The target is a type II toxin-antitoxin system RelE/ParE family toxin from a Verrucomicrobiota bacterium.

Target sequence: MIYYRSGFARRYKKPPPDQQSRVDAAILRFQDAVGKPHAHAGIGLRPFGRFLEFRAGLDLRILALPEGGDFFLICVGDHDEVRSSLKNNG

Starting nanobody, numbered sequentially along its chain: EVQLVESGGGLVQAGGSLRLFCAASGFTIYLSVMAWLRQAPGKRREWVALIRLFGTTHYADSVKDRFTISRDNAKNTVSLQMNSLKPEDTAIYFCARIDYRGRPLWGQGTQVTVSS

Computed backbone of the complex, before any changes:
Amino acid sequence: MIYYRSGFARRYKKPPPDQQSRVDAAILRFQDAVGKPHAHAGIGLRPFGRFLEFRAGLDLRILALPEGGDFFLICVGDHDEVRSSLKNNG
Amino acid sequence: EVQLVESGGGLVQAGGSLRLFCAASGFTIYLSVMAWLRQAPGKRREWVALIRLFGTTHYADSVKDRFTISRDNAKNTVSLQMNSLKPEDTAIYFCARIDYRGRPLWGQGTQVTVSS
């Protein structure tokens, strides 16, 4: 199951609508892929310690925390914003 | 199997209101992108309203401030509240799930007819 906090949803609303649609597409692809181990190709999951990172278009990244078979969407932002979120959620 | 079933259409007088419902089965509308489209006689299907993964909504200019899209996760439904209806709102209304490629999967639709 994929979950999110209100803080993630608030950050999601900051980018322009075209970037929000890329975030939607990335999350939908992630949702489809985590239920299908053989279909992980092309979604670009990258481990960052206990977190997973994946892209939403060229500019944005999404950080997720795997927990007991579930995934928690932590933040969405550019490279620097994601790096700041990793430091603050440490 | 994924299905979308629209309901709530009918005949209404201009200036009236109508609420459409879309029941989803085979998937949860939680973390989905849902939309309403409509097709008037002799016209192409046009976008009406959209609700994104986290509740942000968008509307076509022709329906803005008159129509409201909403989601009920408990009932697994999407609805469209239509106020101040005009004869030009007459159409078959389709509920859609938008996949990650932007492609709609939609049902058979429900007819809305607005008389003058």

Every structure and outcome here is a computed prediction, not a laboratory measurement.

## Variant 1

Q: The binder's Leu31 rests on target Ile2, and its Val33 on target Asp24. If CDR1 carried Leu31Phe + Val33Ile, would predicted binding get stronger?

A: No, it is predicted to weaken sharply, and the starting design remains the incumbent. No reliable pose emerges. Both side chains grow, so crowding is plausible, but their effects are not separated here.

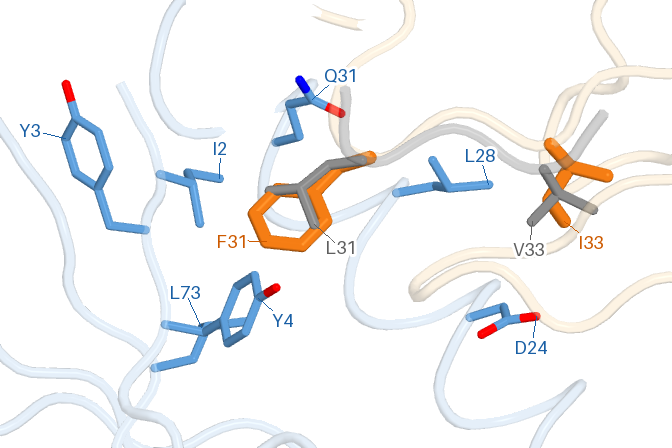
Leu31Phe + Val33Ile near target Ile2 and Asp24, with old side chains gray, new ones orange and target residues blue. Throughout, dashed lines are the polar contacts of just the one model drawn; the text follows the consensus of the predictions, so the two can differ.

## Variant 2

Q: The binder's Leu31 touches target Ile2, while Leu53 in CDR2 lies against target Asp24, Ile27 and Leu28. Should Leu31Phe + Leu53Lys be considered a downgrade?

A: Yes, a large predicted downgrade, with no dependable placement. Lysine might pair with target Asp24, but burying its charge beside two hydrophobic residues could cost more. Phe31 may also contribute.

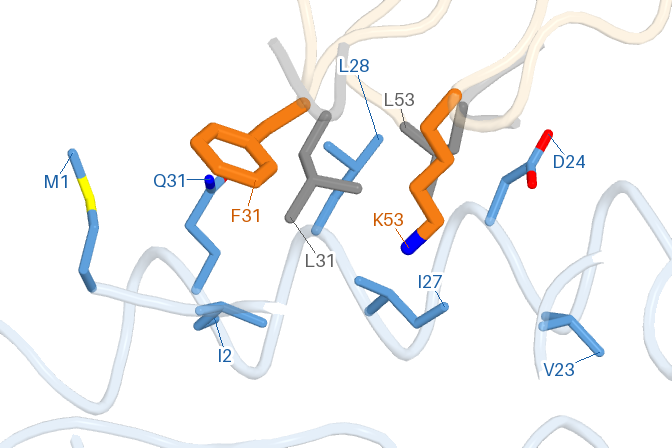
Leu31Phe + Leu53Lys overlaid on the incumbent's pose, near target Ile2, Asp24, Ile27 and Leu28.

## Variant 3

Q: The binder's Val33 touches target Asp24. Is Val33Ile alone an upgrade?

A: No, more of a predicted sidegrade, so valine stays. Ile33 keeps target Asp24 and reaches Leu28, while the binder's Arg52 loses target Ser21. The extra carbon seems tolerated, which points to Leu31Phe, alone or in combination, as the trouble in variant 1.

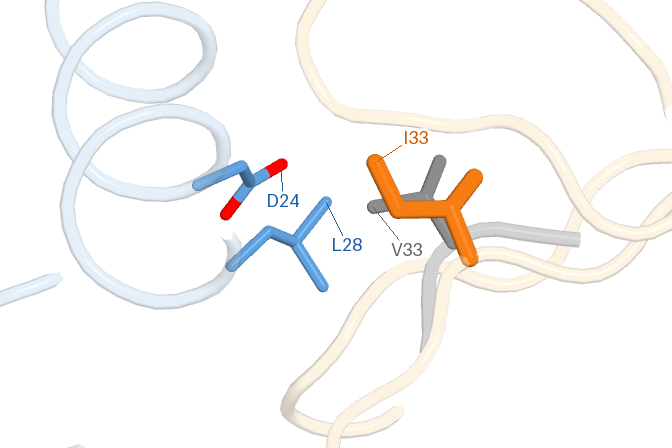
Val33Ile beside target Asp24 and Leu28.

## Variant 4

Q: The binder's Leu31 meets target Ile2, and Tyr100 in CDR3 covers target Ala25, Leu28 and Arg29. Does Leu31Ser + Tyr100Trp hold on as well as the incumbent?

A: No, it is predicted to hold less well, and its contacts are uncertain. Serine offers less hydrophobic surface and tryptophan may fit the target helix poorly; either could be responsible.

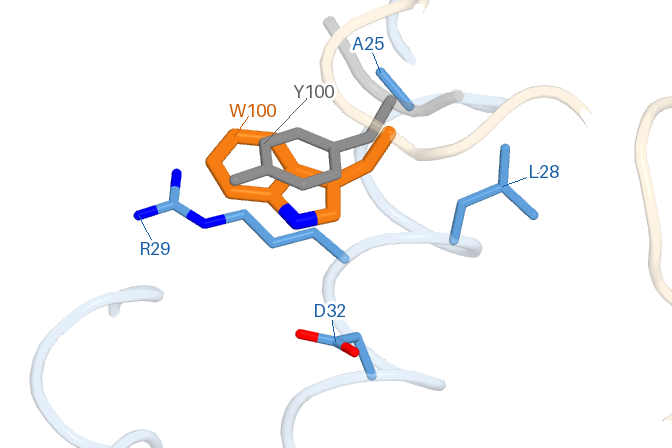
Tyr100Trp beside target Ala25, Leu28, Arg29 and Asp32.

## Variant 5

Q: The binder's Leu53 contacts target Asp24, Ile27 and Leu28, and its His58 contacts target Pro17. Suppose someone swaps in Leu53Ile + His58Asn. Is that an upgrade?

A: No, the prediction is a wash, and the incumbent stays. Ile53 keeps the same partners, while Asn58 has no lasting contact. This suggests that a similar hydrophobic residue serves at 53 and that touching target Pro17 matters little.

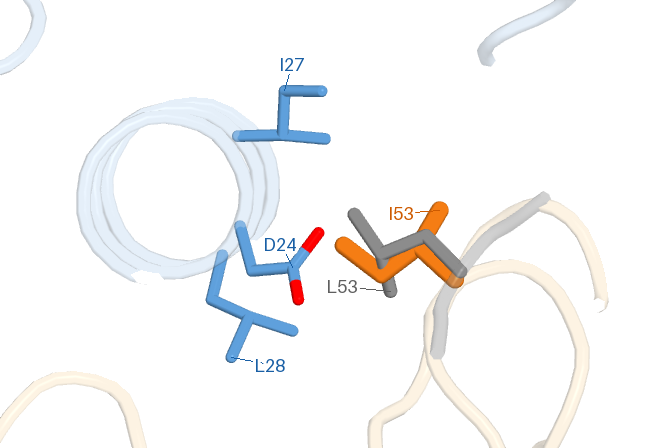
Leu53Ile beside target Asp24, Ile27 and Leu28.

## Variant 6

Q: The binder's Leu31 sits on target Ile2, and its Leu53 on target Asp24, Ile27 and Leu28. Would Leu31Phe + Leu53Ala strengthen predicted binding?

A: No, modelled binding weakens greatly, leaving no trustworthy pose. Alanine probably leaves the helix's hydrophobic patch uncovered, although Phe31 again clouds the interpretation.

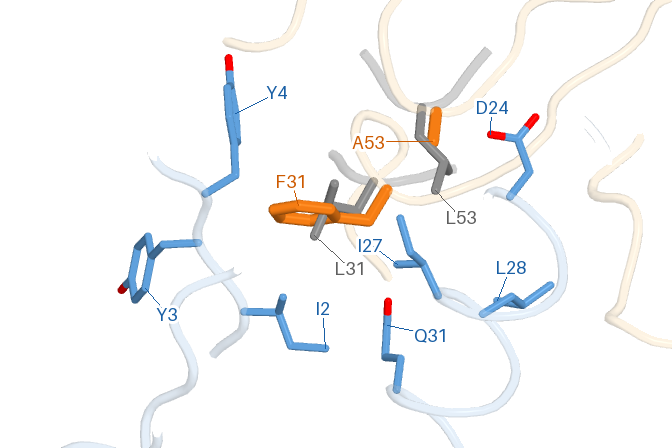
Leu31Phe + Leu53Ala near target Ile2, Asp24, Ile27 and Leu28.

## Variant 7

Q: In CDR1, Ser32 grazes target Leu28 and Val33 leans on target Asp24. Should Ser32Ala + Val33His count as a downgrade?

A: Yes, a predicted downgrade, with the binder's position unresolved. Histidine's polar ring may fit poorly where valine and isoleucine both serve, or the lost serine hydroxyl may matter.

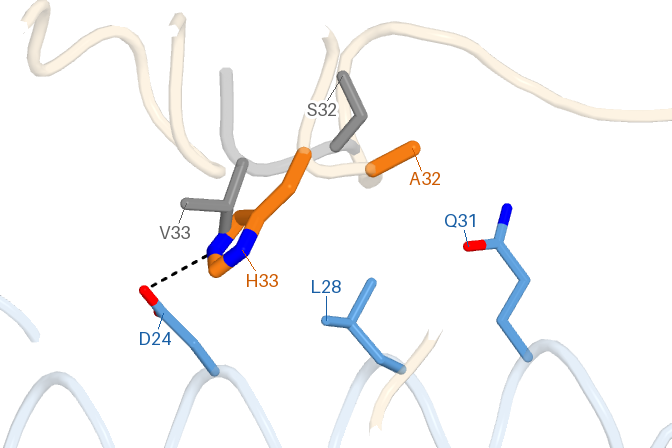
Ser32Ala + Val33His near target Asp24, Leu28 and Gln31.

## Variant 8

Q: Tyr30 in CDR1 hydrogen-bonds to the backbone of target Ile2 and rests against target Tyr4. The binder's Leu53 covers target Asp24, Ile27 and Leu28. Is Tyr30Val + Leu53Asn an upgrade?

A: No, a steep predicted downgrade, without a settled pose. Valine cannot make tyrosine's hydrogen bond, and asparagine is a polar match for a largely oily patch, so both may hurt.

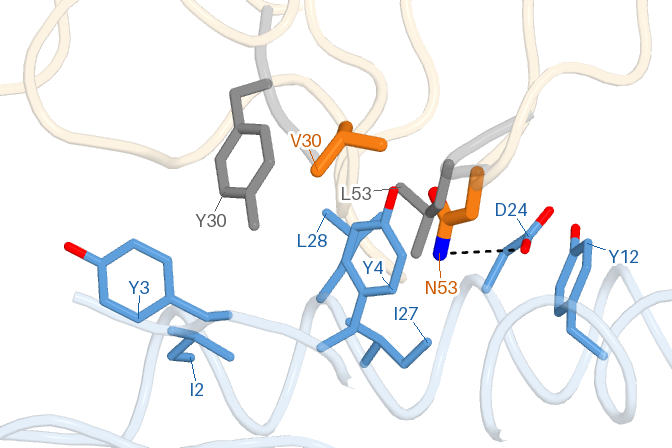
Tyr30Val + Leu53Asn near target Ile2, Tyr4, Ile27 and Leu28.

## Variant 9

Q: The binder's Tyr30 touches target Tyr4 and hydrogen-bonds to the target's Ile2 backbone. Does Tyr30Phe hold on just as well?

A: No, its predicted hold is weaker and its placement uncertain. Only the hydroxyl is removed, which suggests that its hydrogen bond helps anchor the starting design.

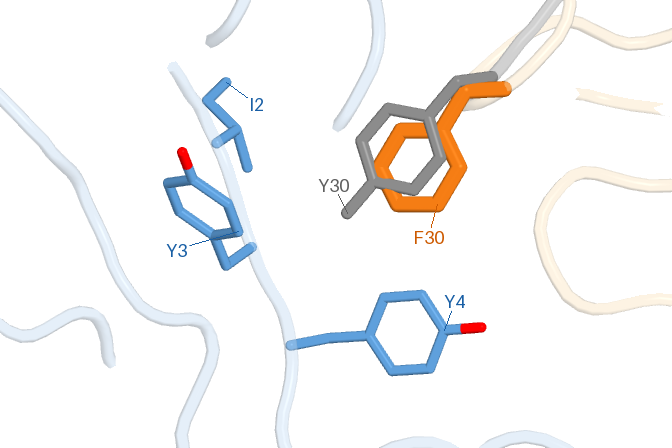
Tyr30Phe beside target Ile2, Tyr3 and Tyr4.

## Variant 10

Q: The binder's Tyr30 engages target Ile2 and Tyr4, and its Leu53 engages target Asp24, Ile27 and Leu28. Suppose Tyr30Arg + Leu53Ala goes in. Is that an upgrade?

A: No, a large predicted downgrade, with no contacts to rely on. Flexible, charged arginine probably substitutes poorly for the tyrosine ring, and alanine gives up most of leucine's packing surface.

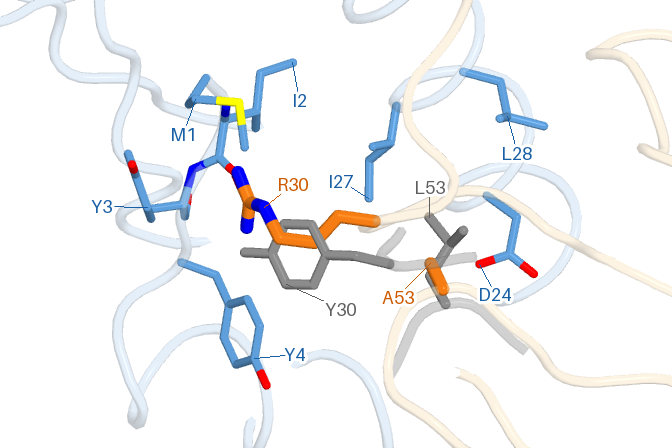
Tyr30Arg + Leu53Ala near target Ile2, Tyr4, Ile27 and Leu28.

## Variant 11

Q: The binder's Leu53 lies on the target helix at Asp24, Ile27 and Leu28. With Leu53Phe, would predicted binding get stronger?

A: Yes, it is predicted to strengthen, and this becomes the incumbent. Phe53 keeps those partners and adds target Tyr12, through both packing and a backbone hydrogen bond. The larger ring plausibly fills the space between target Tyr12 and Ile27 better.

Its neighbours adjust too. The binder's Arg52 leaves target Ser21 and hydrogen-bonds to target Tyr12 and the Gln20 backbone. Its Leu31 trades target Ile2 for a backbone hydrogen bond to target Gln31, and its Phe54 loses target Ile27.

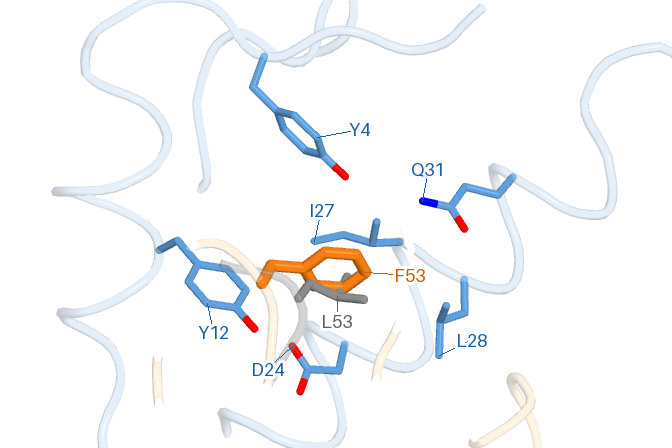
Leu53Phe among target Tyr12, Asp24, Ile27 and Leu28.

## Variant 12

Q: In CDR2, Arg52 forms a salt bridge with target Asp24 and hydrogen bonds with target Tyr12 and Gln20. The binder's Phe54 nestles among target Tyr4, Phe8, Ala9 and Tyr12. Should Arg52Pro + Phe54Tyr be considered a downgrade?

A: Yes, a severe predicted downgrade, with no reliable pose. Proline cannot supply arginine's polar contacts and may distort the loop. The new hydroxyl at 54 may also sit badly in mostly nonpolar surroundings.

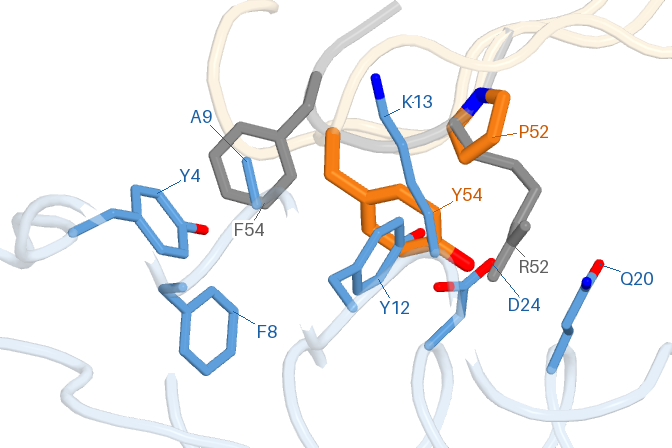
Arg52Pro + Phe54Tyr overlaid on the incumbent's pose, near target Tyr4, Tyr12, Gln20 and Asp24.

## Variant 13

Q: The binder's Leu31 now touches target Tyr4 and makes a backbone hydrogen bond to target Gln31, while its His58 brushes target Gln20. Is Leu31Gln + His58Trp an upgrade?

A: No, a predicted sidegrade, and neither mutation is kept. The new glutamine retains the backbone bond and exchanges target Tyr4 for a hydrogen bond to the target's Ile2 backbone, perhaps an even trade. Trp58 finds no stable partner.

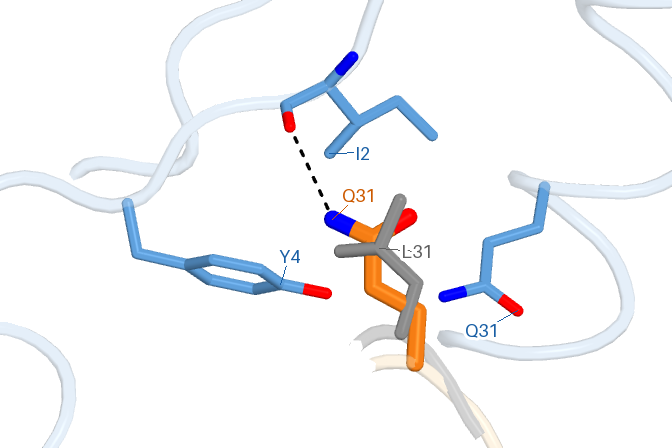
Leu31Gln beside target Ile2, Tyr4 and Gln31.

## Variant 14

Q: The binder's Val33 touches target Asp24, and its Arg52 bonds with target Tyr12, Gln20 and Asp24. Does Val33Tyr + Arg52Ile still hold on as well?

A: No, its predicted hold is far weaker and its pose unresolved. Isoleucine cannot form the salt bridge or side-chain hydrogen bonds, and tyrosine may crowd the helix. Neither mutation is tested alone.

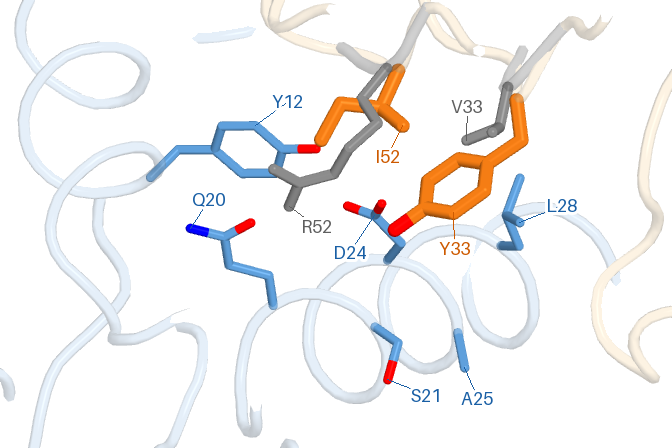
Val33Tyr + Arg52Ile overlaid on the incumbent's pose, near target Tyr12, Gln20 and Asp24.

## Variant 15

Q: In CDR2, Phe54 contacts target Tyr4, Phe8, Ala9 and Tyr12, while Thr56 only skims target Tyr12 and Lys13. Suppose someone swaps in Phe54Leu + Thr56Val. Is that an upgrade?

A: Yes, a predicted upgrade, and both join Phe53 in the incumbent. Leu54 keeps the same partners, and Val56 settles against target Tyr12 and Lys13. The binder's Tyr30 also gains target Met1, and its Phe53 gains target Tyr4. Replacing threonine's hydroxyl with a methyl may suit the tyrosine ring and lysine's carbon chain, but the credit belongs to the pair.

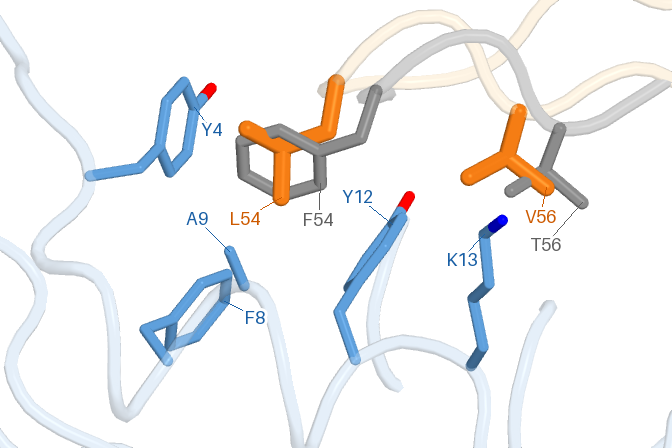
Phe54Leu + Thr56Val among target Tyr4, Phe8, Ala9, Tyr12 and Lys13.

## Variant 16

Q: In CDR3, Ile98 scarcely reaches target Leu28, and Pro104 has no persistent target contact. Would Ile98Met + Pro104Phe strengthen predicted binding?

A: Yes, modelled binding strengthens, and both are carried forward. Met98 lies along target Ser21, Asp24 and Leu28, while Phe104 has no regular partner. The binder's Leu31 and Phe53 now pack against target Gln31, and its Tyr100 gains a backbone hydrogen bond to target Arg29. Binder residues Tyr30, Phe53 and Leu54 lose target Met1, Tyr4 and Phe8, respectively.

Methionine's longer, flexible chain plausibly reaches the helix better, though Phe104 could help indirectly by shaping the loop.

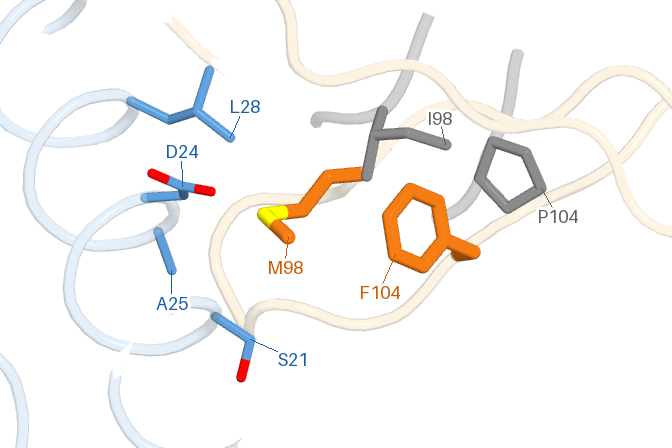
Ile98Met + Pro104Phe with target Ser21, Asp24, Ala25 and Leu28.

## Variant 17

Q: The binder's Leu31 rests against target Gln31 and makes a backbone hydrogen bond to it. Should Leu31Thr count as a downgrade?

A: No, the prediction is essentially a lateral move, and leucine stays. Thr31 loses the packing but keeps the hydrogen bond, suggesting that the backbone does most of the work here.

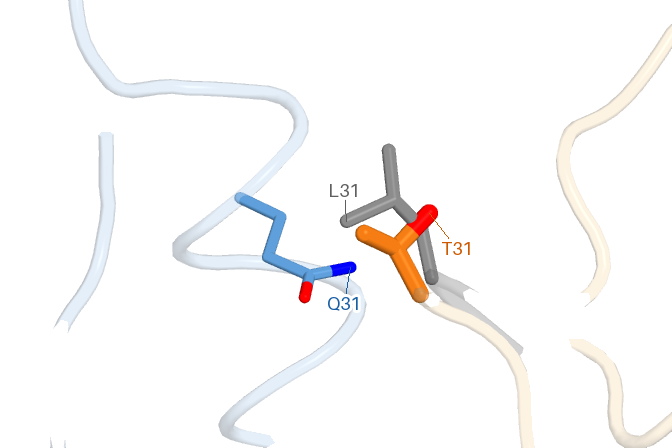
Leu31Thr beside target Gln31.

## What the predictions favor

The best design carries Leu53Phe + Phe54Leu + Thr56Val + Ile98Met + Pro104Phe. It is predicted to bind far better than the start, with a confidently modelled interface.

Final sequence: EVQLVESGGGLVQAGGSLRLFCAASGFTIYLSVMAWLRQAPGKRREWVALIRFLGVTHYADSVKDRFTISRDNAKNTVSLQMNSLKPEDTAIYFCARMDYRGRFLWGQGTQVTVSS

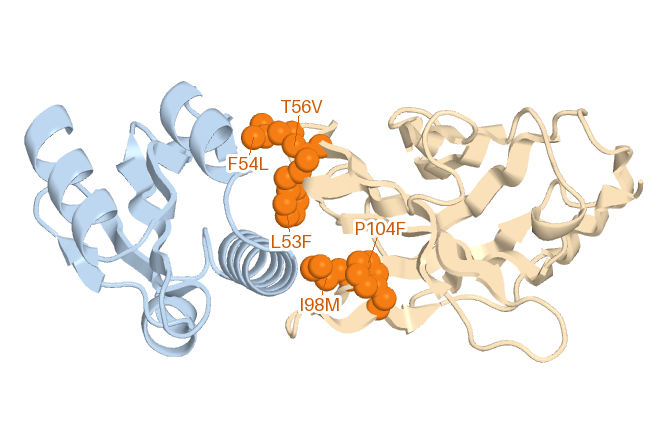
The final complex, with the target pale blue, the binder pale orange and side chains that differ from the start as orange spheres.

The predictions favor hydrophobic coverage of the target's helices, led by CDR2. Binder position 53 does best with phenylalanine, spanning target Tyr12, Asp24, Ile27, Leu28 and Gln31. Aliphatic Leu54 and Val56 are favored together around target Tyr12. In CDR3, flexible Met98, introduced with Phe104, follows the helix, while Tyr100 covers target Leu28 and Arg29 and hydrogen-bonds to target Asp32.

The binder's Arg52 appears to be the polar anchor, pairing with target Asp24 and Gln20, and position 33 accepts valine or isoleucine. Its Tyr30 hydroxyl matters in the starting design, although that residue is not among the final contacts. Binder positions 31 and 58 tolerate several replacements without predicted gain.

The predictions disfavor variants with small or polar residues at binder position 53, no arginine at 52, rings at 33 or phenylalanine at 31, though each of these warnings rests on paired mutations.